The target was a thioredoxin family protein from Oceanispirochaeta, with the sequence: MIKLTELNDNESLKAMEHGDFSEEILNSAPYVIVIMTQSWCPDWIAQRSVLATMTGRDDLKVYYLEYDKKEYRSDFTYFKETNFSNSLIPYLRYYKNGKFEIDNNFGSRRRINNWLKA

The starting antibody Fv, numbered sequentially along each chain, was: VH: QVQLQQSAAELARPGASVKMSCKASGYTFSISSYHWIKQRPGQGLEWIGYIFLDFGITEYNQKFRDKTTLTADKSSSTAYMQLSSLTSEDSAVYYCARRDLEGTRHFYWGQGTLVTVSA VL: QAVVTQESALTTSPGETVTLTCRSSTGAVADGHYLNWVQEKPDHLFTGLIGGRTNRGPGVPARFSGSLIGDKAALTITGAQTEDEAIYFCALSIGSGWVFGGGTKLTVL

Co-folded model of the target and the binder:
């Protein structure tokens, strides 16, 4: 199964301060997905289920933040909507070798596998 | 509106330490970073680092990591910077600048603190 | 390591439009990263003009506008005034830190 790592407060605050996730996060694997979401969202529950069914890879890391649980919820919502122009959840950003490639609001198994093949 | 008041000028000897303050007044609903910037005479601006006052979370310019310590007191809305092991190269004006995570995200500048290091 | 480069000096006249630029040694000024413009007037009076990327601060005159032009950031003063004579710095969020440019001295004659 693909393993999920929660972003800590340090990395979340740094992303808001600098306009994107840190090199520590984005260079932690050749393929990185960062998921910005809220804990109550049914599509997020479905997204976790998809990732749980997929075979894990050493070259892929998937991070998530449930920002509804954070003191900085308002600030992070503002950051996501104004900086990434996305008001939906879950919101997935896909990075290859530390560079942003694509984004979407749901990562089906097929969509993720196709991105990993390219 | 946010206003920043920095502590008074410091005169220090080489090898000493100084600690300066930056007190914020005015209300915002946003979480804010407090940046410190060095300006030597006739020189540009050097970014030292920042602190999130409410969290105590810091980032440093690697050049200044062993020179500076950033702290904060949430109850008084005050950020602090300590300079250690002072040399003549540390003589400068040091600014604090506040940046909100929401809104325009521009820098609100303090008036600066002059540090003079003389033997 | 990153170097932020600005014009060292520019001259304009009252009523003219002038554009100051800001470039990063690490590549194009990237979408999604923040840049700020700061004005320094005599006696070390610093005022933040632009934040985020293009957002004018409260009380900043409308003649100041921030933009991205190609791989650079730009500050445009539309209808320059004599009081706009100052040094203008850009600041870029790069990596885990911030880097200031060398500043542009704007003369308004």
């Amino acid at each position: 199964m693909i393993k999920l790592t929660e972003l800590n407060d340090n990395e979340s605050l740094k992303a808001m301060e600098h306009g994107d996730f840190s090199e520590e996060i984005l260079n932690s694997a050749p393929y990185v997905i960062v998921i910005m979401t809220q804990s109550w969202c049914p599509d997020w529950i479905a997204q976790r289920s998809v990732l749980a069914t997929m075979t894990g890879r050493d070259d892929l890391k998937v991070y998530y933040l449930e920002y509804d649980k954070k003191e900085y919820r308002s600030d992070f919502t503002y950051f996501k909507e104004t900086n990434f122009s996305n008001s939906l959840i879950p919101y997935l950003r896909y990075y290859k070798n530390g560079k942003f490639e694509i984004d979407n609001n749901f990562g089906s198994r097929r969509r993720i596998n196709n991105w990993l093949k390219a | 509106q946010v206003q920043l008041q920095q502590s008074a000028a410091e005169l220090a000897r080489p090898g000493a330490s100084v600690k300066m303050s930056c007190k914020a007044s005015g209300y915002t609903f946003s979480i804010s970073s407090y940046h410190w910037i060095k300006q030597r005479p006739g020189q540009g601006l050097e970014w030292i680092g920042y602190i999130f006052l409410d969290f105590g979370i810091t980032e440093y310019n690697q050049k200044f990591r062993d020179k500076t310590t950033l702290t904060a007191d949430k109850s008084s809305s005050t950020a602090y910077m300590q300079l250690s092991s002072l040399t003549s190269e540390d003589s400068a004006v040091y600014y604090c600048a506040r940046r909100d995570l929401e809104g325009t995200r521009h820098f609100y500048w303090g008036q600066g603190t002059l540090v003079t290091v003389s033997a | 390591q990153a170097v932020v480069t600005q014009e060292s000096a520019l001259t304009t006249s009252p009523g003219e439009t002038v554009t100051l630029t800001c470039r990063s040694s690490t590549g194009a000024v990237a979408d999604g990263h923040y840049l700020n413009w700061v004005q320094e007037k005599p006696d070390h009076l610093f005022t933040g003009l632009i934040g985020g990327r293009t957002n004018r601060g409260p009380g900043v005159p409308a003649r100041f506008s921030g933009s991205l032009i190609g791989d650079k950031a730009a500050l445009t003063i539309t209808g320059a005034q004599t009081e706009d004579e100052a040094i203008y710095f850009c600041a870029l969020s790069i990596g885990s830190g911030w880097v200031f440019g060398g500043g542009t001295k704007l003369t308004v004659l």

All structures and binding outcomes were computational estimates, and none was measured.

The first variant combined heavy-chain Ser30→Gly and Phe52→Leu. Ser30 had hydrogen-bonded to target Asp75, and Phe52 had rested against target Leu13. Together, the swaps greatly weakened the predicted interaction. No reliable pose emerged, but losing a hydroxyl and an aromatic ring plausibly loosened both contacts.

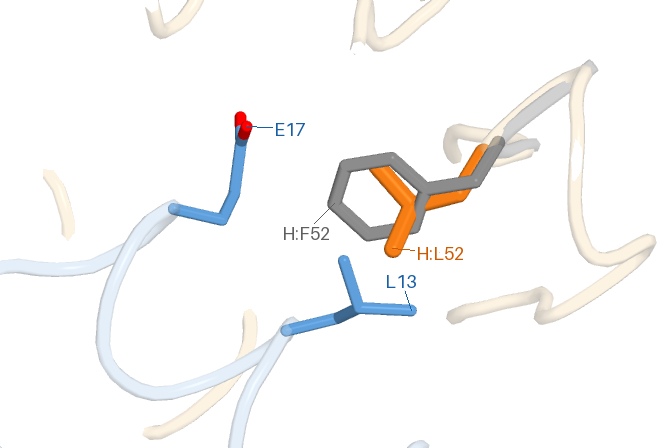
Heavy-chain Phe52→Leu is overlaid on the baseline pose near target Leu13 and Glu17, with the old side chain gray, the new one orange and the target blue. The close-ups each come from a single predicted structure, whose polar contacts are dashed; the text counts only contacts that most of the models share.

Heavy-chain Tyr50→Asp was paired with light-chain Ser96→Thr. Tyr50 had touched target Glu17 and hydrogen-bonded to target His18, which also bonded to the Ser96 backbone. Carrying these swaps, the binder formed a weaker modelled interaction than the baseline. It adopted a different pose, with Asp50 lacking a steady partner and Thr96 grazing target Trp40. An acid beside Glu17 may have disfavored the original arrangement.

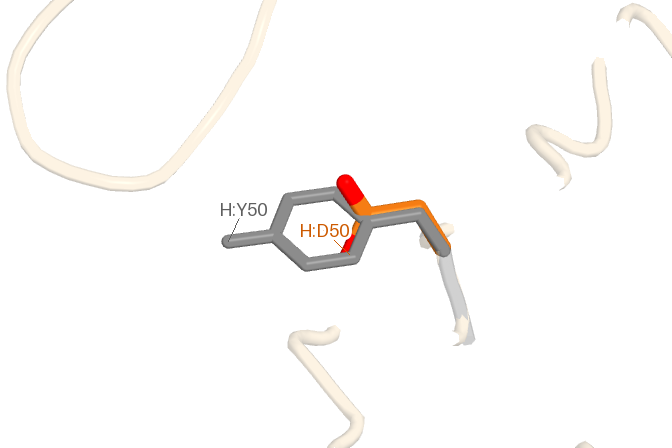
Heavy-chain Tyr50→Asp is shown with the baseline binder laid onto the variant's pose.

Heavy-chain His35→Gly and Arg105→Lys replaced a histidine hydrogen-bonded to target Glu17 and an arginine that lay against target Tyr78 and bonded to target Thr82. The variant was predicted to be strongly affinity-lowering and could not be placed with confidence. Glycine could not reproduce the histidine's bond, and lysine may have been a poor match for arginine's flat guanidinium group.

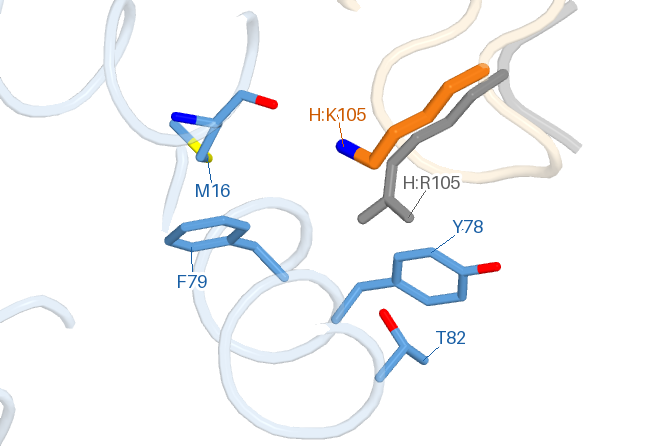
Heavy-chain Arg105→Lys is overlaid near target Met16, Tyr78, Phe79 and Thr82.

Heavy-chain Ile57→Val came with light-chain Gly32→Asp. Ile57 had contacted target Asp9 and Asn10, while Gly32 had brushed target His18, Gly19 and Asp20. With these swaps, predicted binding weakened sharply. The pose was uncertain, but repulsion between the new aspartate and target Asp20 was a possible cause.

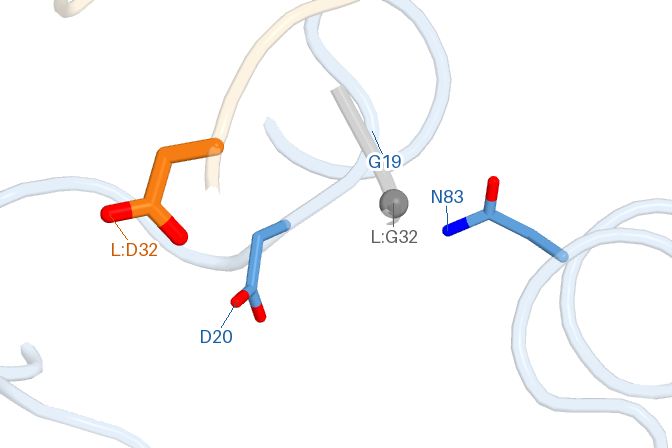
Light-chain Gly32→Asp is overlaid near target Gly19, Asp20 and Asn83.

Heavy-chain Arg105→Lys, at the contact with target Tyr78 and Thr82, recurred alongside light-chain Gly97→Asp. The Gly97 backbone had hydrogen-bonded to target His18. This pair severely weakened the computed interaction and left no dependable pose. Aspartate may have strained a turn that relied on glycine's flexibility. Lys105 was also suspect, although it was never tested alone.

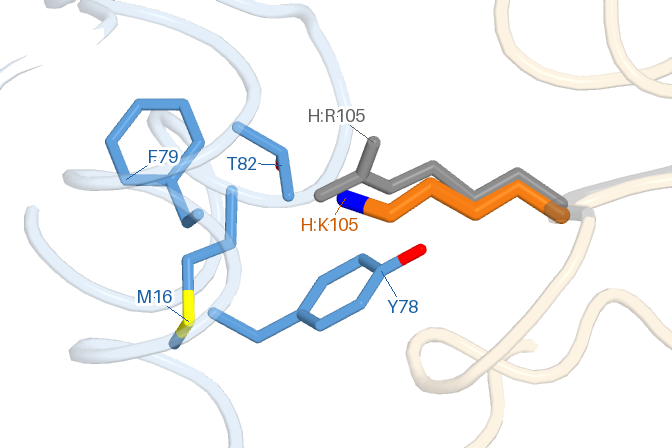
Target Met16, Tyr78, Phe79 and Thr82 surround an overlay of heavy-chain Arg105→Lys.

Heavy-chain Ile31→Trp was combined with heavy-chain Phe52→Tyr. Ile31 had nestled against target Tyr72 and Asp75, bonding to the latter through its backbone, and Phe52 had touched target Leu13. The resulting binder formed a far weaker predicted interaction than the baseline. Its placement was unresolved, so crowding by the larger side chains remained a conjecture.

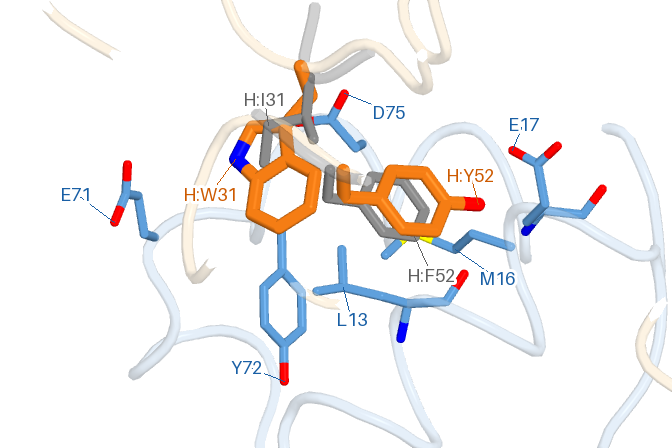
Heavy-chain Ile31→Trp and Phe52→Tyr are overlaid near target Leu13, Met16, Glu17, Glu71, Tyr72 and Asp75.

Heavy-chain Glu59→Ile accompanied light-chain Ser96→Gly. Glu59 had formed a salt bridge with target Lys14, and the Ser96 backbone had bonded to target His18. The variant was computed to lower affinity substantially, and no trustworthy pose was found. Isoleucine could not pair with the lysine's charge, and glycine may have slackened the light-chain loop.

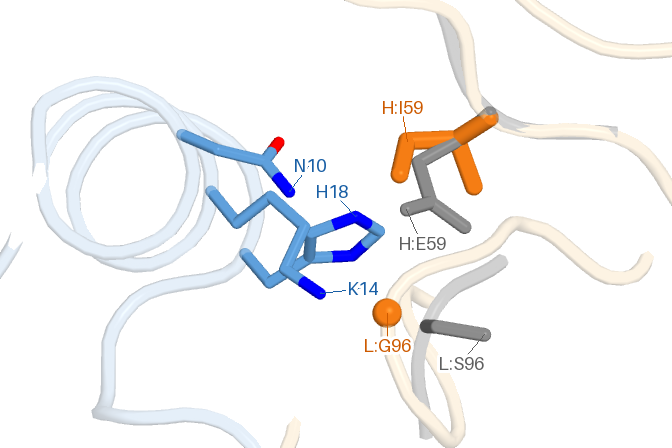
Light-chain Ser96→Gly and heavy-chain Glu59→Ile are overlaid near target Asn10, Lys14 and His18.

Heavy-chain Gly103→Ser and light-chain Gly95→Asn replaced two glycines. The first had made a backbone hydrogen bond to target Tyr78, and the second had skimmed target His18. With both swaps, modelled binding fell steeply. The complex had no well-defined geometry, perhaps because these loops needed conformations or close approaches that glycine permits.

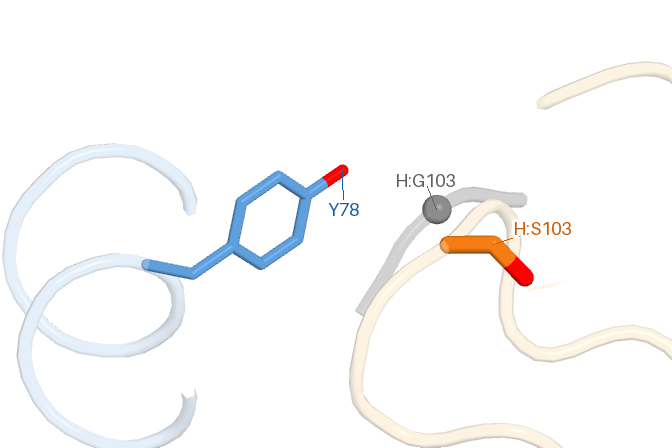
Heavy-chain Gly103→Ser is overlaid beside target Tyr78.

Heavy-chain Ser30→Arg was joined by heavy-chain Arg99→Ile. Ser30 had bonded to target Asp75, while Arg99 had formed a salt bridge with target Glu17 and a hydrogen bond to its backbone. The swaps weakened the predicted interaction. Neither new residue kept a steady contact, the pose shifted, and hydrogen bonds were lost from heavy-chain Ile31 to target Asp75 and from heavy-chain Glu102 to target Ser74 and Asp75. Arg99 may therefore have helped anchor the wider interface.

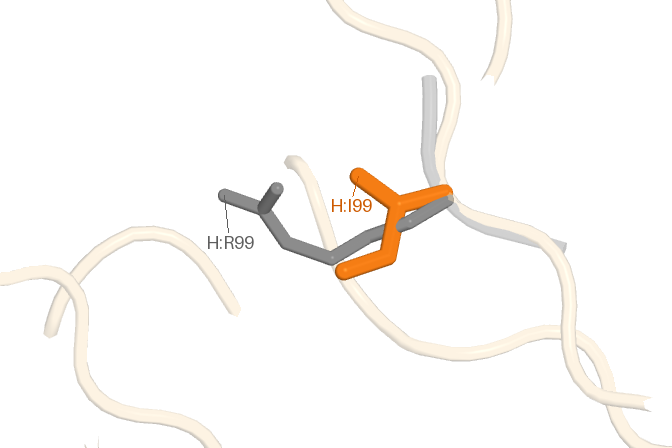
Heavy-chain Arg99→Ile is shown with the baseline binder laid onto the variant's pose.

Heavy-chain Ser33→Pro was tested with light-chain Tyr34→Ile. Ser33 had hydrogen-bonded to target Glu17, and Tyr34 had spanned target Glu17, His18, Gly19 and Asn83. Carrying this pair, the binder was expected to interact much more weakly than the baseline. No convincing pose resulted, possibly because proline lacked the hydroxyl and isoleucine could not cover the ring's footprint.

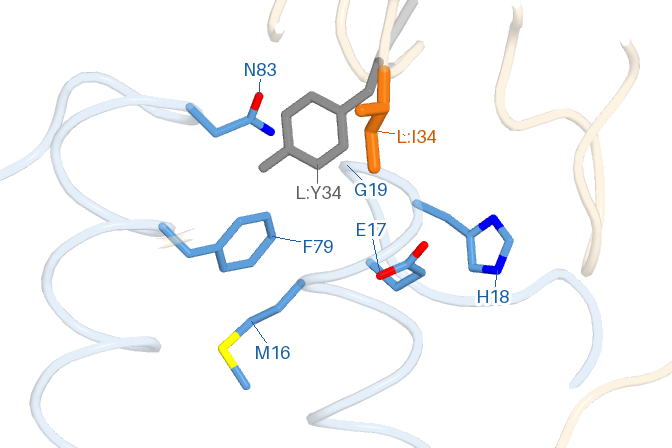
Light-chain Tyr34→Ile is overlaid near target Met16, Glu17, His18, Gly19, Phe79 and Asn83.

Heavy-chain Ile31→Tyr and Arg105→Trp introduced two aromatic residues. Ile31 had contacted target Tyr72 and Asp75, and Arg105 had engaged target Tyr78 and Thr82. The variant was predicted to be markedly affinity-lowering, with no settled pose. As with tryptophan earlier, position 31 may have lacked room for a ring, although the accompanying swap could have been responsible in either case.

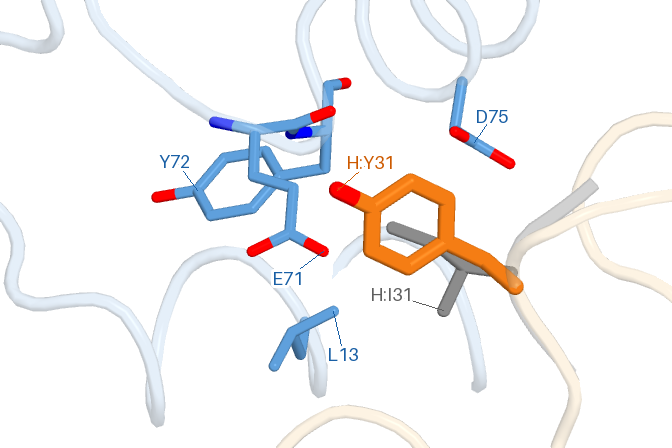
Heavy-chain Ile31→Tyr is overlaid near target Leu13, Glu71, Tyr72 and Asp75.

Heavy-chain Leu101→Pro was paired with light-chain Ser96→Glu. Leu101 had leaned on target Met16 and Asp75, and the Ser96 backbone had bonded to target His18. With these swaps, predicted binding improved, and the variant replaced the starting design as the baseline. Pro101 only grazed target Asp75 and Tyr78, while Glu96 lay near the like-charged target Glu23. Heavy-chain Ile31 gained packing against target Leu13 and Met16 but lost its Tyr72 contact and its bond to Asp75. Heavy-chain Phe52 reached target Glu17, and heavy-chain Tyr50 lost its bond to target His18. Proline may have encouraged this repacking, but the contacts did not clearly explain the gain.

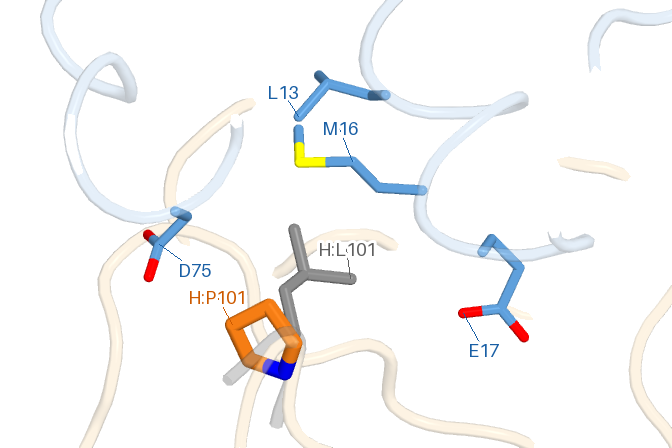
Heavy-chain Leu101→Pro is shown with target Leu13, Met16, Glu17 and Asp75.

Heavy-chain Ile57→Tyr came with heavy-chain Glu102→Lys. In the baseline, Ile57 touched target Asn10, while Glu102 lay against target Tyr78 and close to target Asp75. The binder formed a stronger modelled interaction than the baseline, and both swaps were kept. Tyr57 covered target Asn10 and Lys14, and Lys102 hydrogen-bonded to target Ser74 while packing against it, Asp75 and Tyr78. Target His18 regained its bond to heavy-chain Tyr50 and lost one to heavy-chain Glu59. Relief of charge repulsion and broader aromatic packing could each have contributed.

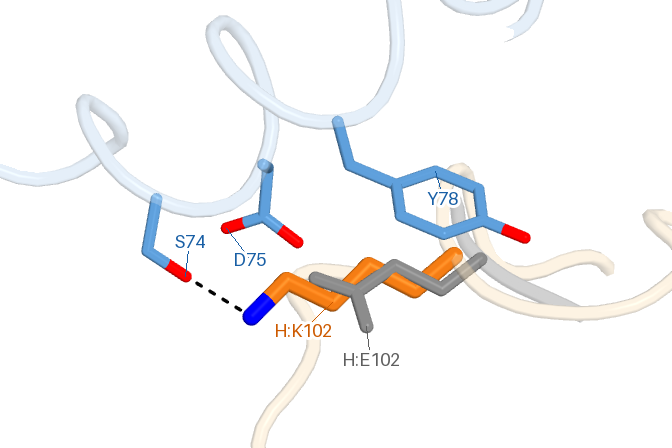
Heavy-chain Glu102→Lys is shown with target Ser74, Asp75 and Tyr78.

Heavy-chain Asp54→Glu accompanied light-chain His33→Arg. Asp54 had made no lasting target contact, whereas His33 had rested on target Asp20. The variant was predicted to be affinity-enhancing and became the baseline. Glu54 still lacked a steady partner, Arg33 lightly touched target His18, Asp20, Phe21, Ser22 and Glu23, and light-chain Trp98 gained packing against target His18. A positive charge plausibly suited this acidic stretch, although the two swaps were not separated.

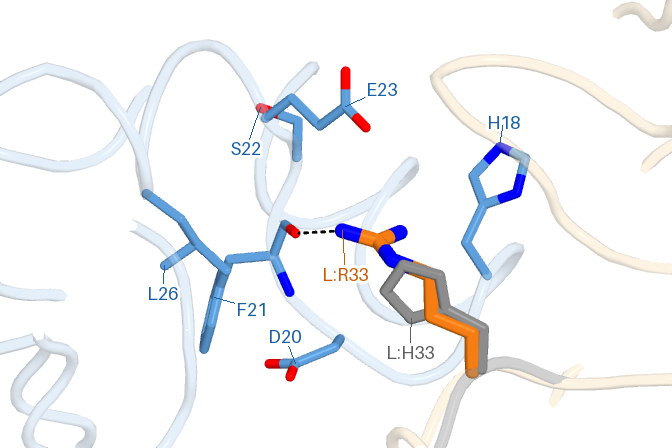
Light-chain His33→Arg is shown with target His18, Asp20, Phe21, Ser22, Glu23 and Leu26.

This variant was the best overall, with a confidently modelled interface and far better predicted binding than the start. It carried heavy-chain Asp54→Glu, Ile57→Tyr, Leu101→Pro and Glu102→Lys, and light-chain His33→Arg and Ser96→Glu: VH: QVQLQQSAAELARPGASVKMSCKASGYTFSISSYHWIKQRPGQGLEWIGYIFLEFGYTEYNQKFRDKTTLTADKSSSTAYMQLSSLTSEDSAVYYCARRDPKGTRHFYWGQGTLVTVSA VL: QAVVTQESALTTSPGETVTLTCRSSTGAVADGRYLNWVQEKPDHLFTGLIGGRTNRGPGVPARFSGSLIGDKAALTITGAQTEDEAIYFCALSIGEGWVFGGGTKLTVL

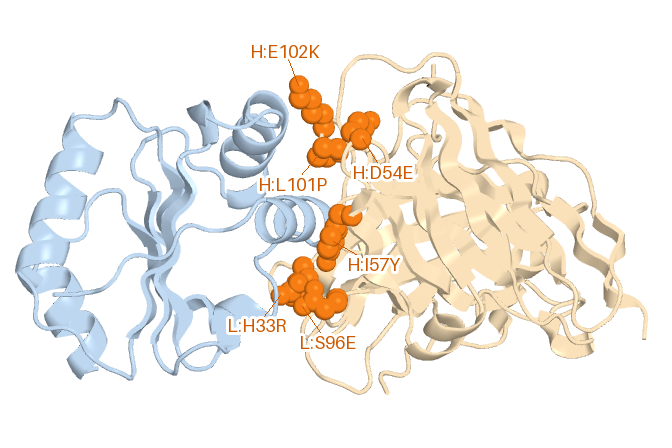
The whole complex is shown with the target pale blue, the binder pale orange and side chains that differ from the start as orange spheres.

The predictions favored a binder centered on target Glu17 and His18. Glu17 was held by a positive charge at heavy-chain Arg99 and by hydrogen-bond donors at heavy-chain Ser33 and His35 and light-chain Trp98. His18 was met by the rings of heavy-chain Tyr50 and light-chain Tyr34, and by bonds from light-chain Ser93 and the backbone of Glu96, whose acid ultimately paired with target Lys14. Around this core, the models favored aromatics at heavy-chain 52, 55 and 57 over target Asn10, Leu13 and Lys14, and aliphatic residues at heavy-chain 31 and 101 against target Met16 and Asp75. Heavy-chain Ser30, Gly103 and Arg105 supplied hydrogen bonds to target Asp75, Tyr78 and Thr82, respectively.

Because every swap came in a pair, individual preferences remained inferences. With that caveat, the predictions favored positive side chains at heavy-chain 102 and light-chain 33, facing the target's acidic patches. They argued against removing partners of target Glu17, placing acids beside target Glu17 or Asp20, putting large rings at heavy-chain 31, and replacing the binder's interface glycines.